The target is a DUF4351 domain-containing protein from Nostocales, and the sequence shown may be just one domain of it.

Target sequence: MNLSQAYLEWEQQTELRGVERGKEQERREIVENLLLARFGVLDSQLAAIVQPILNLPATEYAALLLQFSSLSREDLLARFG

Starting antibody Fv: VH: QVQLQESGPGLVAPSQSLSITCTVSGFSLTKYGVNWVRQPPGKGLEWLGMIFGRGNTLYNSALKSRLSISKDNSKSQVFLKMNSLHTDDTARYYCARDDYKARSYWGQGTTVTVSS VL: DIVLTQSPASLSASVGETVTITCRASGNIRNKLAWYQQKQGKSPQLLVYYANNLADGVPSRFSGSGSGTQYSLKINSLQPDDFGSYYCQHYGFFTTFGGGTKLEIK

The predicted pose of the binder on its target:
């Protein structure tokens, strides 16, 4: 592998990492906004479950979102707190 | 102290329905969900489903059409019903409290044999 | 649905040895993984949650590690009381168990 090829591979990996960080930040903001909309507040207990929710596999994340309006604050804190 | 105890019929005929009761103490069913897990003889653990504190349920997709989980908060009881039993449903059935630390509290289990 | 593939299915080892059991997930489970010990005729006992946190009362010779789709349970300095079956579990929104590993002490 020559230096030009190594540079191009490094550049592509740097861009891919940047895109993934942006997607994660947007997902975080979405979950925070959903909690705020659902419960009217994003207090320390609810803020603490954001990362655990983001850690769900994609299909499980979708299943949670489909039930989000019917789960209580207590159910969410017990599962993700 | 947190405790769970399963009670079931022992022996059930194929094609009939299974009903198992999980009686809990030391915690409120309005605050914690309860999971059902089974283990066929000599085999691994299989999650069946759960009921949340507010009453929403989740089921194993492969078994969903035959399962029903319900509860009576005032009696501290959770109920598992499974329809259309097969001999393959022979297993030890457990209830376990739902927790952010996975499943720390389990009942001792109850054995159900499906046989003609 | 997440599928957990546990290996090996069975394992024999001597007292004092170190063993490692692995659990591979069909998708990224982001450390929502637990390990259980089950002795014959008993209920499962929680060993590890969130991939690497020991449950209360579990000896420090047990440890969990991994991320993404690959996870491991390590048991240092095996004791006679460690024989039995071990299960990994994903507990995100749904729950899935691995197939189990039977550990026999030589």
């Amino acid at each position: 592998m020559n230096l030009s090829q190594a540079y191009l591979e490094w550049e592509q990996q740097t861009e891919l990492r940047g895109v993934e960080r942006g997607k994660e930040q947007e997902r975080r903001e979405i979950v925070e906004n959903l909690l705020l909309a659902r419960f009217g507040v994003l207090d320390s207990q609810l803020a603490a479950i954001v990362q655990p929710i983001l850690n769900l596999p994609a299909t499980e994340y979708a299943a949670l979102l489909l039930q989000f309006s019917s789960l209580s604050r207590e159910d969410l804190l017990a599962r993700f707190g | 102290q947190v405790q769970l105890q399963e009670s079931g019929p022992g022996l059930v005929a194929p094609s009939q329905s299974l009903s198992i009761t999980c009686t809990v103490s030391g915690f409120s069913l309005t605050k914690y969900g309860v999971n059902w897990v089974r283990q066929p003889p000599g085999k691994g653990l299989e999650w069946l489903g759960m009921i949340f504190g507010r009453g929403n349920t989740l089921y194993n997709s492969a078994l969903k059409s035959r399962l029903s989980i319900s509860k009576d908060n005032s009696k501290s009881q959770v109920f598992l019903k499974m329809n259309s039993l097969h001999t393959d449903d022979t297993a030890r059935y457990y209830c376990a409290r739902d927790d952010y630390k996975a499943r720390s509290y389990w009942g001792q289990g109850t054995t159900v044999t499906v046989s003609s | 649905d997440i599928v957990l593939t546990q290996s090996p299915a069975s394992l024999s080892a001597s007292v004092g040895e170190t063993v490692t059991i692995t659990c591979r997930a069909s998708g990224n489970i982001r450390n929502k993984l637990a390990w259980y010990q089950q002795k014959q005729g008993k209920s499962p006992q929680l060993l590890v949650y969130y991939a690497n946190n020991l449950a209360d009362g579990v000896p420090s010779r047990f440890s969990g590690s991994g991320s993404g789709t690959q996870y491991s349970l390590k048991i240092n300095s095996l004791q006679p009381d460690d024989f039995g079956s071990y299960y990994c579990q994903h507990y995100g929104f749904f729950t899935t168990f691995g197939g189990g590993t039977k550990l026999e002490i030589k």

The site is mostly helical and runs from about P52 to G81, mixing nonpolar residues (L56, P57, A63, L64, L71) with charged ones (E60, D75, R79). Target residues have no prefix, while H: and L: mark the antibody's heavy and light chains, each numbered sequentially. All structures and binding outcomes here are computer predictions, not measurements. Each design mutates the template, meaning the best sequence so far, and is compared with it.

## Design 1

Q: What does H:F52->Y, in CDR-H2, do?

A: It is predicted to be deleterious. H:F52 rests against L71, D75 and R79, whereas the tyrosine variant cannot be placed reliably on the target. The added hydroxyl may be hard to accommodate there.

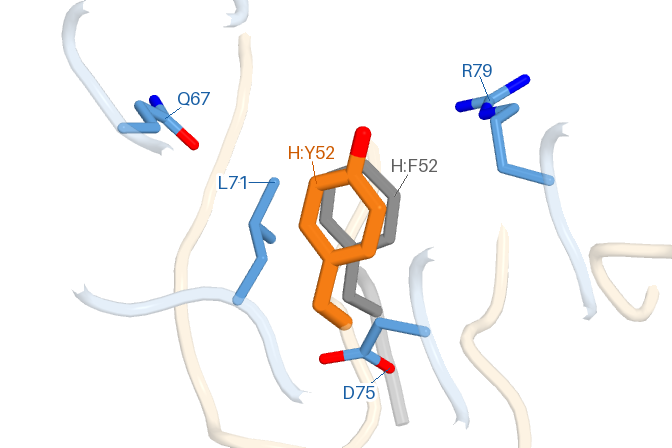
H:F52->Y near Q67, L71, D75 and R79, with the old side chain gray, the new one orange and target residues blue. Each close-up shows one of several predicted models, with close polar atoms joined by dashes; the discussion ignores those that don't recur across predictions.

## Design 2

Q: What about H:F52->N with H:Y100->E in CDR-H3?

A: The prediction is deleterious. The mutations remove the rings lying against L71, D75 and R79 (H:F52) and against G81 (H:Y100), and no dependable complex emerges. Either polar replacement could be responsible.

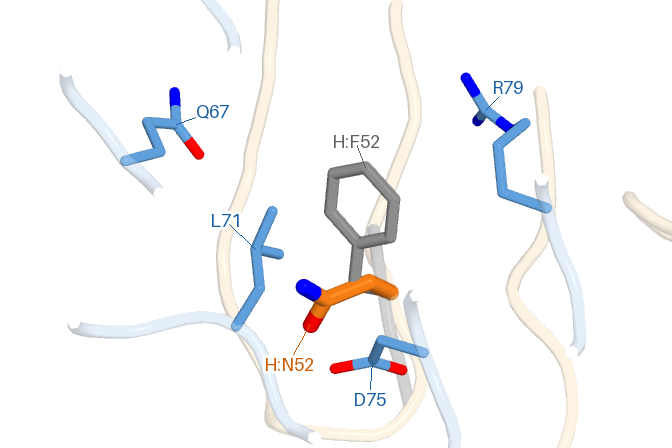
H:F52->N overlaid on the template's pose, near L71, D75 and R79.

## Design 3

Q: How does H:F52->Y fare alongside L:F93->I in CDR-L3?

A: This pair is predicted to be deleterious. L:F93 spans L56, A63, L64, Q67 and L71, a patch isoleucine might cover less well. The variant's pose is uncertain, however, and H:F52->Y is already unfavorable alone.

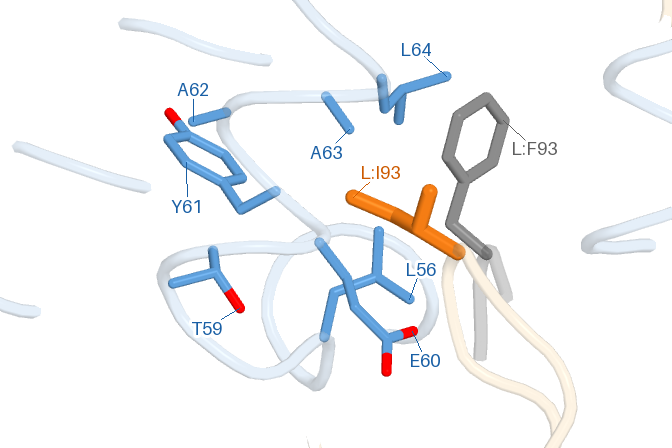
L:F93->I overlaid on the template's pose, near L56, E60, A63 and L64.

## Design 4

Q: What follows from H:F52->W and H:G53->V?

A: They are predicted to be neutral, so the template stays. Tryptophan keeps phenylalanine's partners, and valine retains the backbone hydrogen bond to D75 while touching S72 and D75. H:N56 trades its bonds with S70 for one with Q67, and H:R54 loses its backbone bond to D75. Gains and losses may cancel.

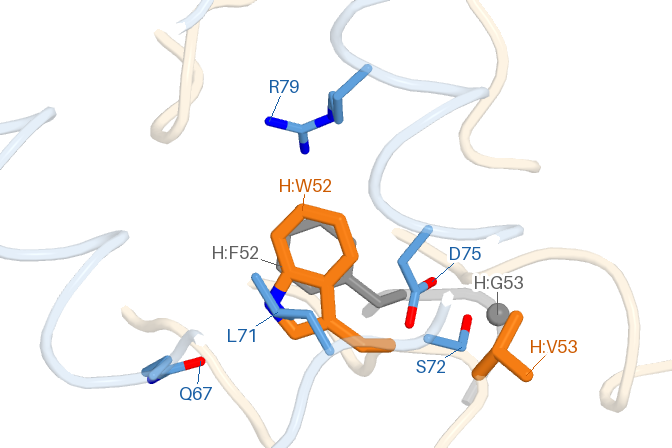
H:F52->W and H:G53->V near L71, S72, D75 and R79.

## Design 5

Q: What happens with H:M50->R and H:F52->I?

A: Their predicted effect is deleterious, and the binding mode is unresolved. H:M50 only grazes R79, so arginine there could bring like charges together. Isoleucine may also substitute poorly for the ring beside L71.

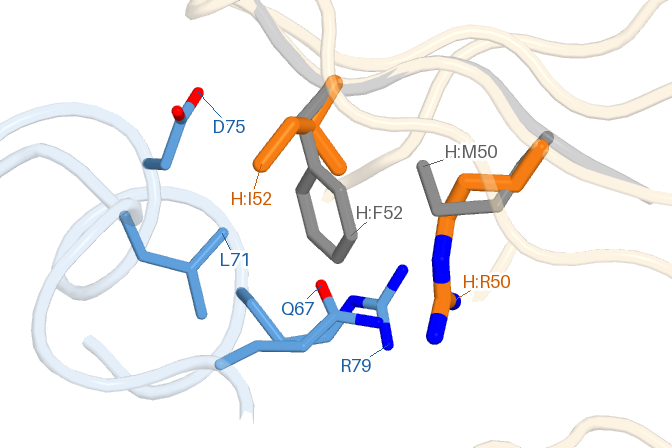
H:M50->R and H:F52->I overlaid on the template's pose, near L71, D75 and R79.

## Design 6

Q: And if H:F52->I is paired with H:D99->R?

A: This too is predicted to be deleterious, with no trustworthy pose. H:D99 merely brushes A78, but reversing its charge might disturb the neighboring salt bridge between H:D98 and R79. Isoleucine is a shared suspect with design 5, though neither design isolates it.

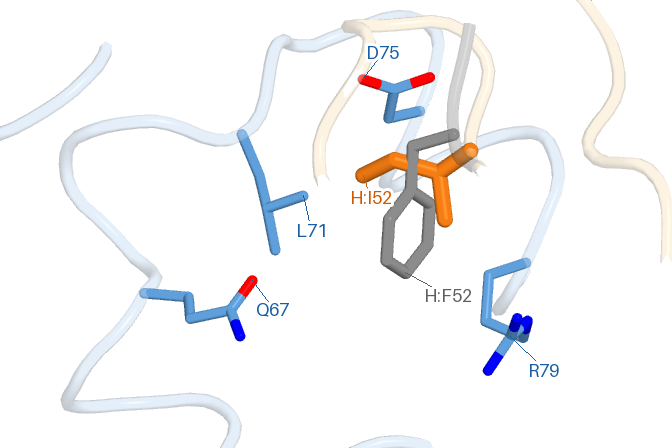
H:F52->I overlaid on the template's pose, near L71, D75 and R79.

## Design 7

Q: What does H:G53->N do alone?

A: Asparagine is predicted to be deleterious. Glycine's backbone bonds to D75, while the variant settles into no clear pose. Valine is tolerated in design 4, albeit beside tryptophan, so simple crowding is a doubtful explanation.

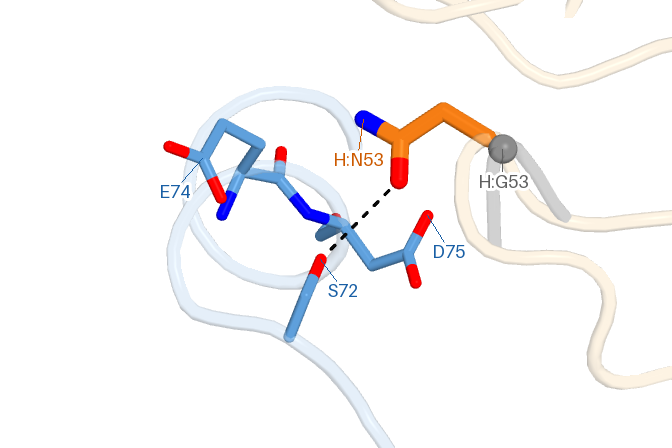
H:G53->N near S72, E74 and D75.

## Design 8

Q: How does L:G92->Y, in CDR-L3, compare?

A: The mutation is predicted to be deleterious. L:G92 makes a backbone hydrogen bond to R79, and with tyrosine the model finds no convincing arrangement. A large ring may crowd the loop or alter its shape.

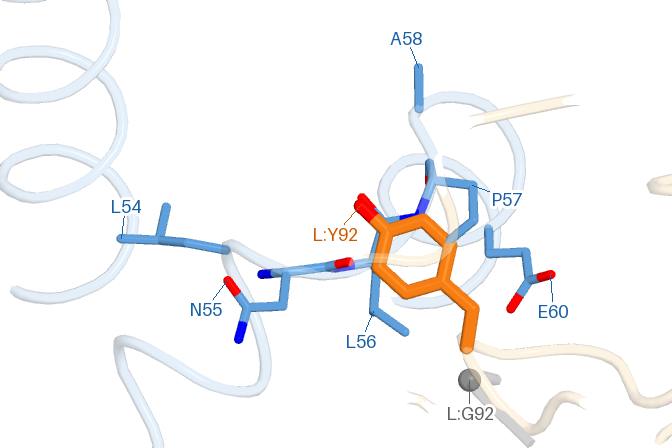
L:G92->Y overlaid on the template's pose, near N55, L56, P57 and E60.

## Design 9

Q: What comes of H:R54->Q with L:F94->L?

A: The pair is predicted to be beneficial and becomes the template. Glutamine keeps the S72 contact and backbone bond to D75, adds packing on D75, and removes a positive charge near R38, plausibly easing repulsion. Leucine preserves the packing and backbone bond at E60, with less contact at A63.

Elsewhere, H:N56 and the H:T57 backbone gain hydrogen bonds to Q67, and L:R30 gains one to N55. H:N56 loses its bond to the S70 backbone, and H:Y100 its backbone bond to A78. Neither mutation can be credited alone.

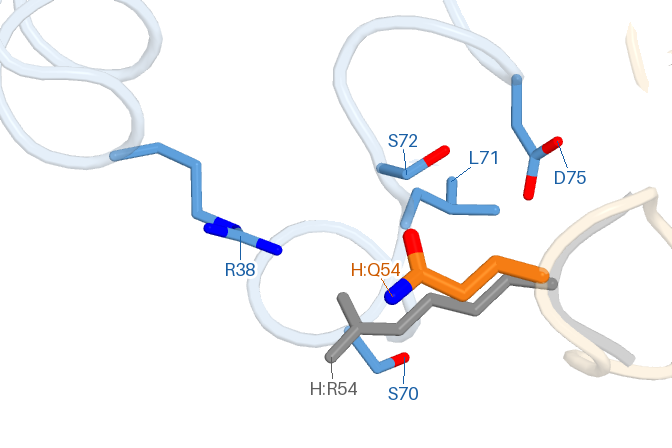
H:R54->Q near R38, S72 and D75.

## Design 10

Q: What results from H:Q54->R together with L:T95->W?

A: The predicted result is deleterious. Arginine again sits near R38, and the packing on D75 goes, as does the bond from L:R30 to N55. Neither residue at L:95 steadily touches the target. This fits charge repulsion at H:54, although tryptophan could act indirectly.

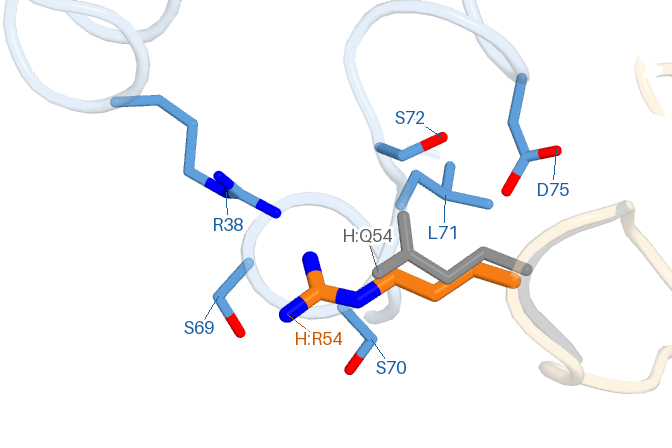
H:Q54->R near R38, S72 and D75.

## Design 11

Q: What do H:T57->F and H:L58->R do in CDR-H2?

A: They are predicted to be strongly deleterious, leaving no credible pose. The H:T57 backbone bonds to Q67, and H:L58 lies at the edge of Q67 and R79. The ring might displace that backbone, or the arginine might repel R79.

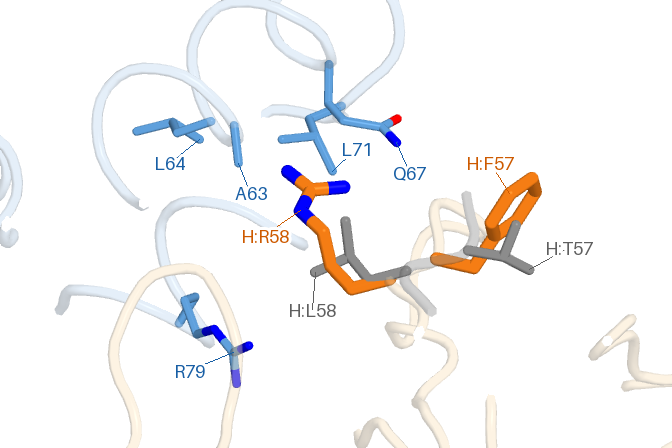
H:T57->F and H:L58->R overlaid on the template's pose, near Q67, L71 and R79.

## Design 12

Q: What is the effect of H:Y100->G?

A: Glycine is predicted to be beneficial and is carried forward. In this template tyrosine only skims A78, R79 and G81, and glycine stays lightly in touch with A78 and R79. The contacts do not explain the gain; perhaps a smaller, more flexible residue lets CDR-H3 settle better.

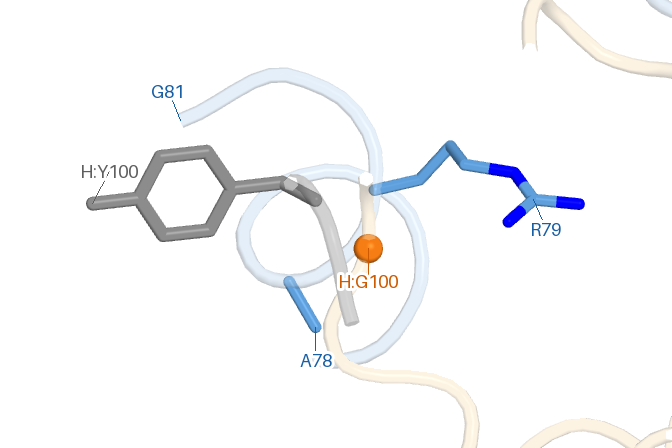
H:Y100->G near A78, R79 and G81.

## Design 13

Q: How does H:N56->Y fare?

A: It is predicted to be strongly deleterious. Asparagine hydrogen-bonds to Q67 and S70 and lies against S70 and L71. Tyrosine adds packing on Q67 but loses the S70 bond. H:T57 also loses its backbone bond to Q67, and L:R30 comes near the like-charged R27. A compact polar side chain seems to suit this network better.

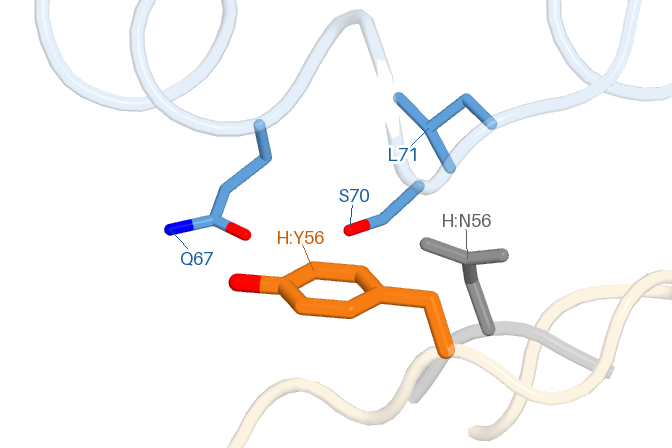
H:N56->Y near Q67, S70 and L71.

## Design 14

Q: What about H:G100->W with L:L94->Y?

A: A strongly deleterious effect is predicted, and the complex is poorly defined. Large rings replace the glycine beside A78 and R79 and the leucine against E60. Bulk at H:100 is a plausible cause given design 12, but the tyrosine may contribute.

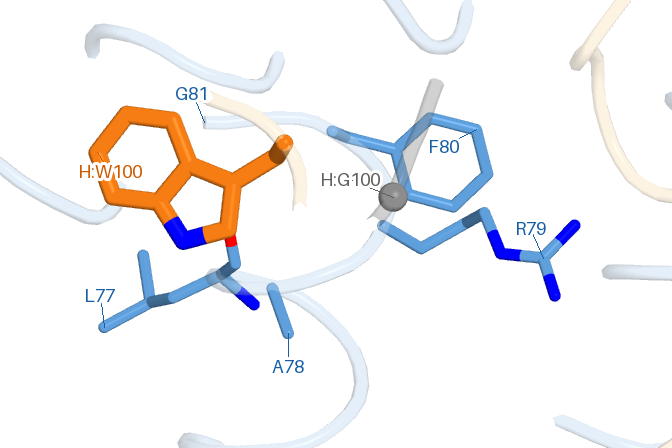
H:G100->W near A78, R79, F80 and G81.

## Design 15

Q: What does H:D99->N change?

A: The mutation is predicted to be neutral and is not kept. Aspartate hardly reaches A78, and asparagine has no lasting target contact. H:R103 is no longer close to R79, without evident benefit. The negative charge at H:99 appears dispensable.

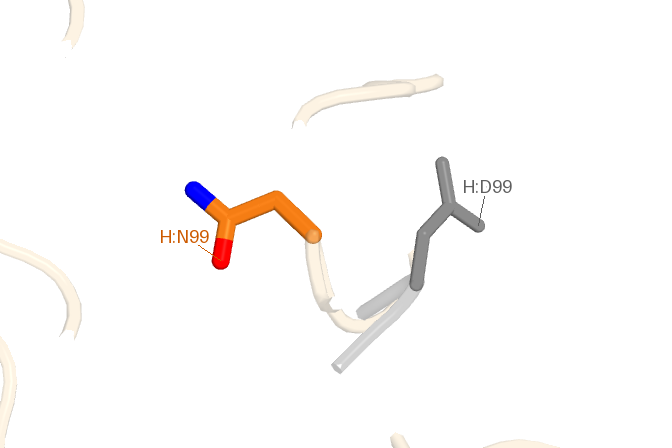
H:D99->N, with no target residue close enough to draw.

## Design 16

Q: What follows from H:F52->L with L:R30->Y in CDR-L1?

A: Together they are predicted to be beneficial, giving a new template. Leucine keeps the D75 contact but gives up L71 and R79, while H:M50 now packs against R79. Tyrosine still lies against N55, without arginine's hydrogen bond, and H:N56 loses its packing on S70.

Better packing by H:M50 may help, as may removing a positive charge that approaches R27 in some models. The mutations' separate contributions are unknown.

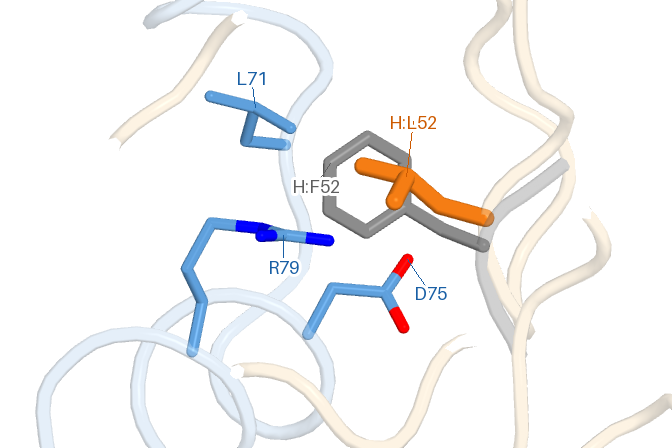
H:F52->L near L71, D75 and R79.

## Design 17

Q: What happens with L:F93->K and L:L94->N?

A: They are predicted to be strongly deleterious, and no reliable pose remains. L:F93 covers L56, A63, L64, L71 and R79, L:L94 touches E60 and A63, and both backbones bond to E60. Charged and polar replacements probably suit this largely nonpolar patch poorly.

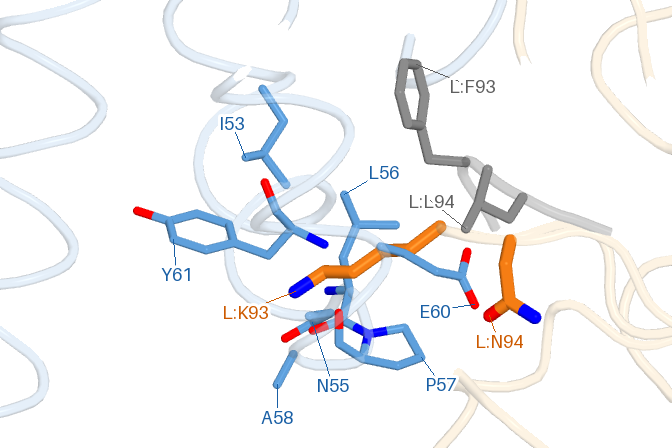
L:F93->K and L:L94->N overlaid on the template's pose, near L56, P57 and E60.

## What the target wants

Design 16 is the best overall, carrying H:F52->L, H:R54->Q, H:Y100->G, L:R30->Y and L:F94->L. It is predicted to bind far better than the start, with moderate confidence in the modelled interface.

Final sequence: VH: QVQLQESGPGLVAPSQSLSITCTVSGFSLTKYGVNWVRQPPGKGLEWLGMILGQGNTLYNSALKSRLSISKDNSKSQVFLKMNSLHTDDTARYYCARDDGKARSYWGQGTTVTVSS VL: DIVLTQSPASLSASVGETVTITCRASGNIYNKLAWYQQKQGKSPQLLVYYANNLADGVPSRFSGSGSGTQYSLKINSLQPDDFGSYYCQHYGFLTTFGGGTKLEIK

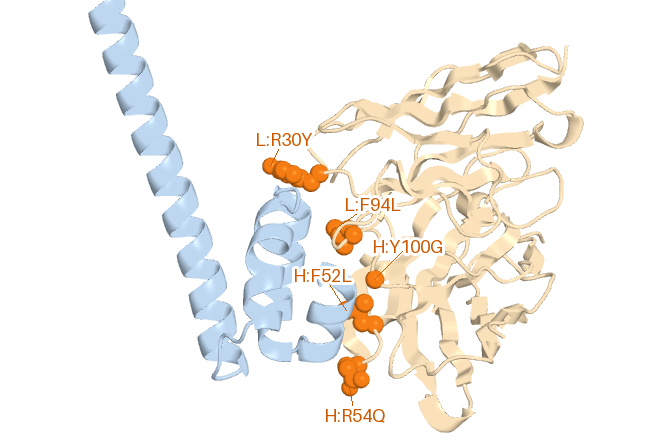
The final complex, with the target pale blue, the binder pale orange and side chains that differ from the start as orange spheres.

On the light chain, the predictions favor phenylalanine at L:93 over the L56, A63, L64 and L71 patch, with a nonpolar neighbor at L:94. Their backbones and L:H90 hydrogen-bond to E60, while L:Y30 rests on N55.

On the heavy chain, they favor a nonpolar residue at H:52, neutral glutamine at H:54 and compact, polar asparagine at H:56. These support a CDR-H2 loop that bonds to D75, Q67 and S70. R79 is held by a salt bridge from H:D98, packing from H:M50 and backbone bonds from H:G100 and L:G92, both positions where glycine is favored.

The predictions argue against tyrosine at H:52, H:56, H:100 or L:92, and asparagine at H:53. Less certainly, since these mutations come in pairs, they disfavor positive charge near R38 or R79 and polar side chains at L:93 and L:94.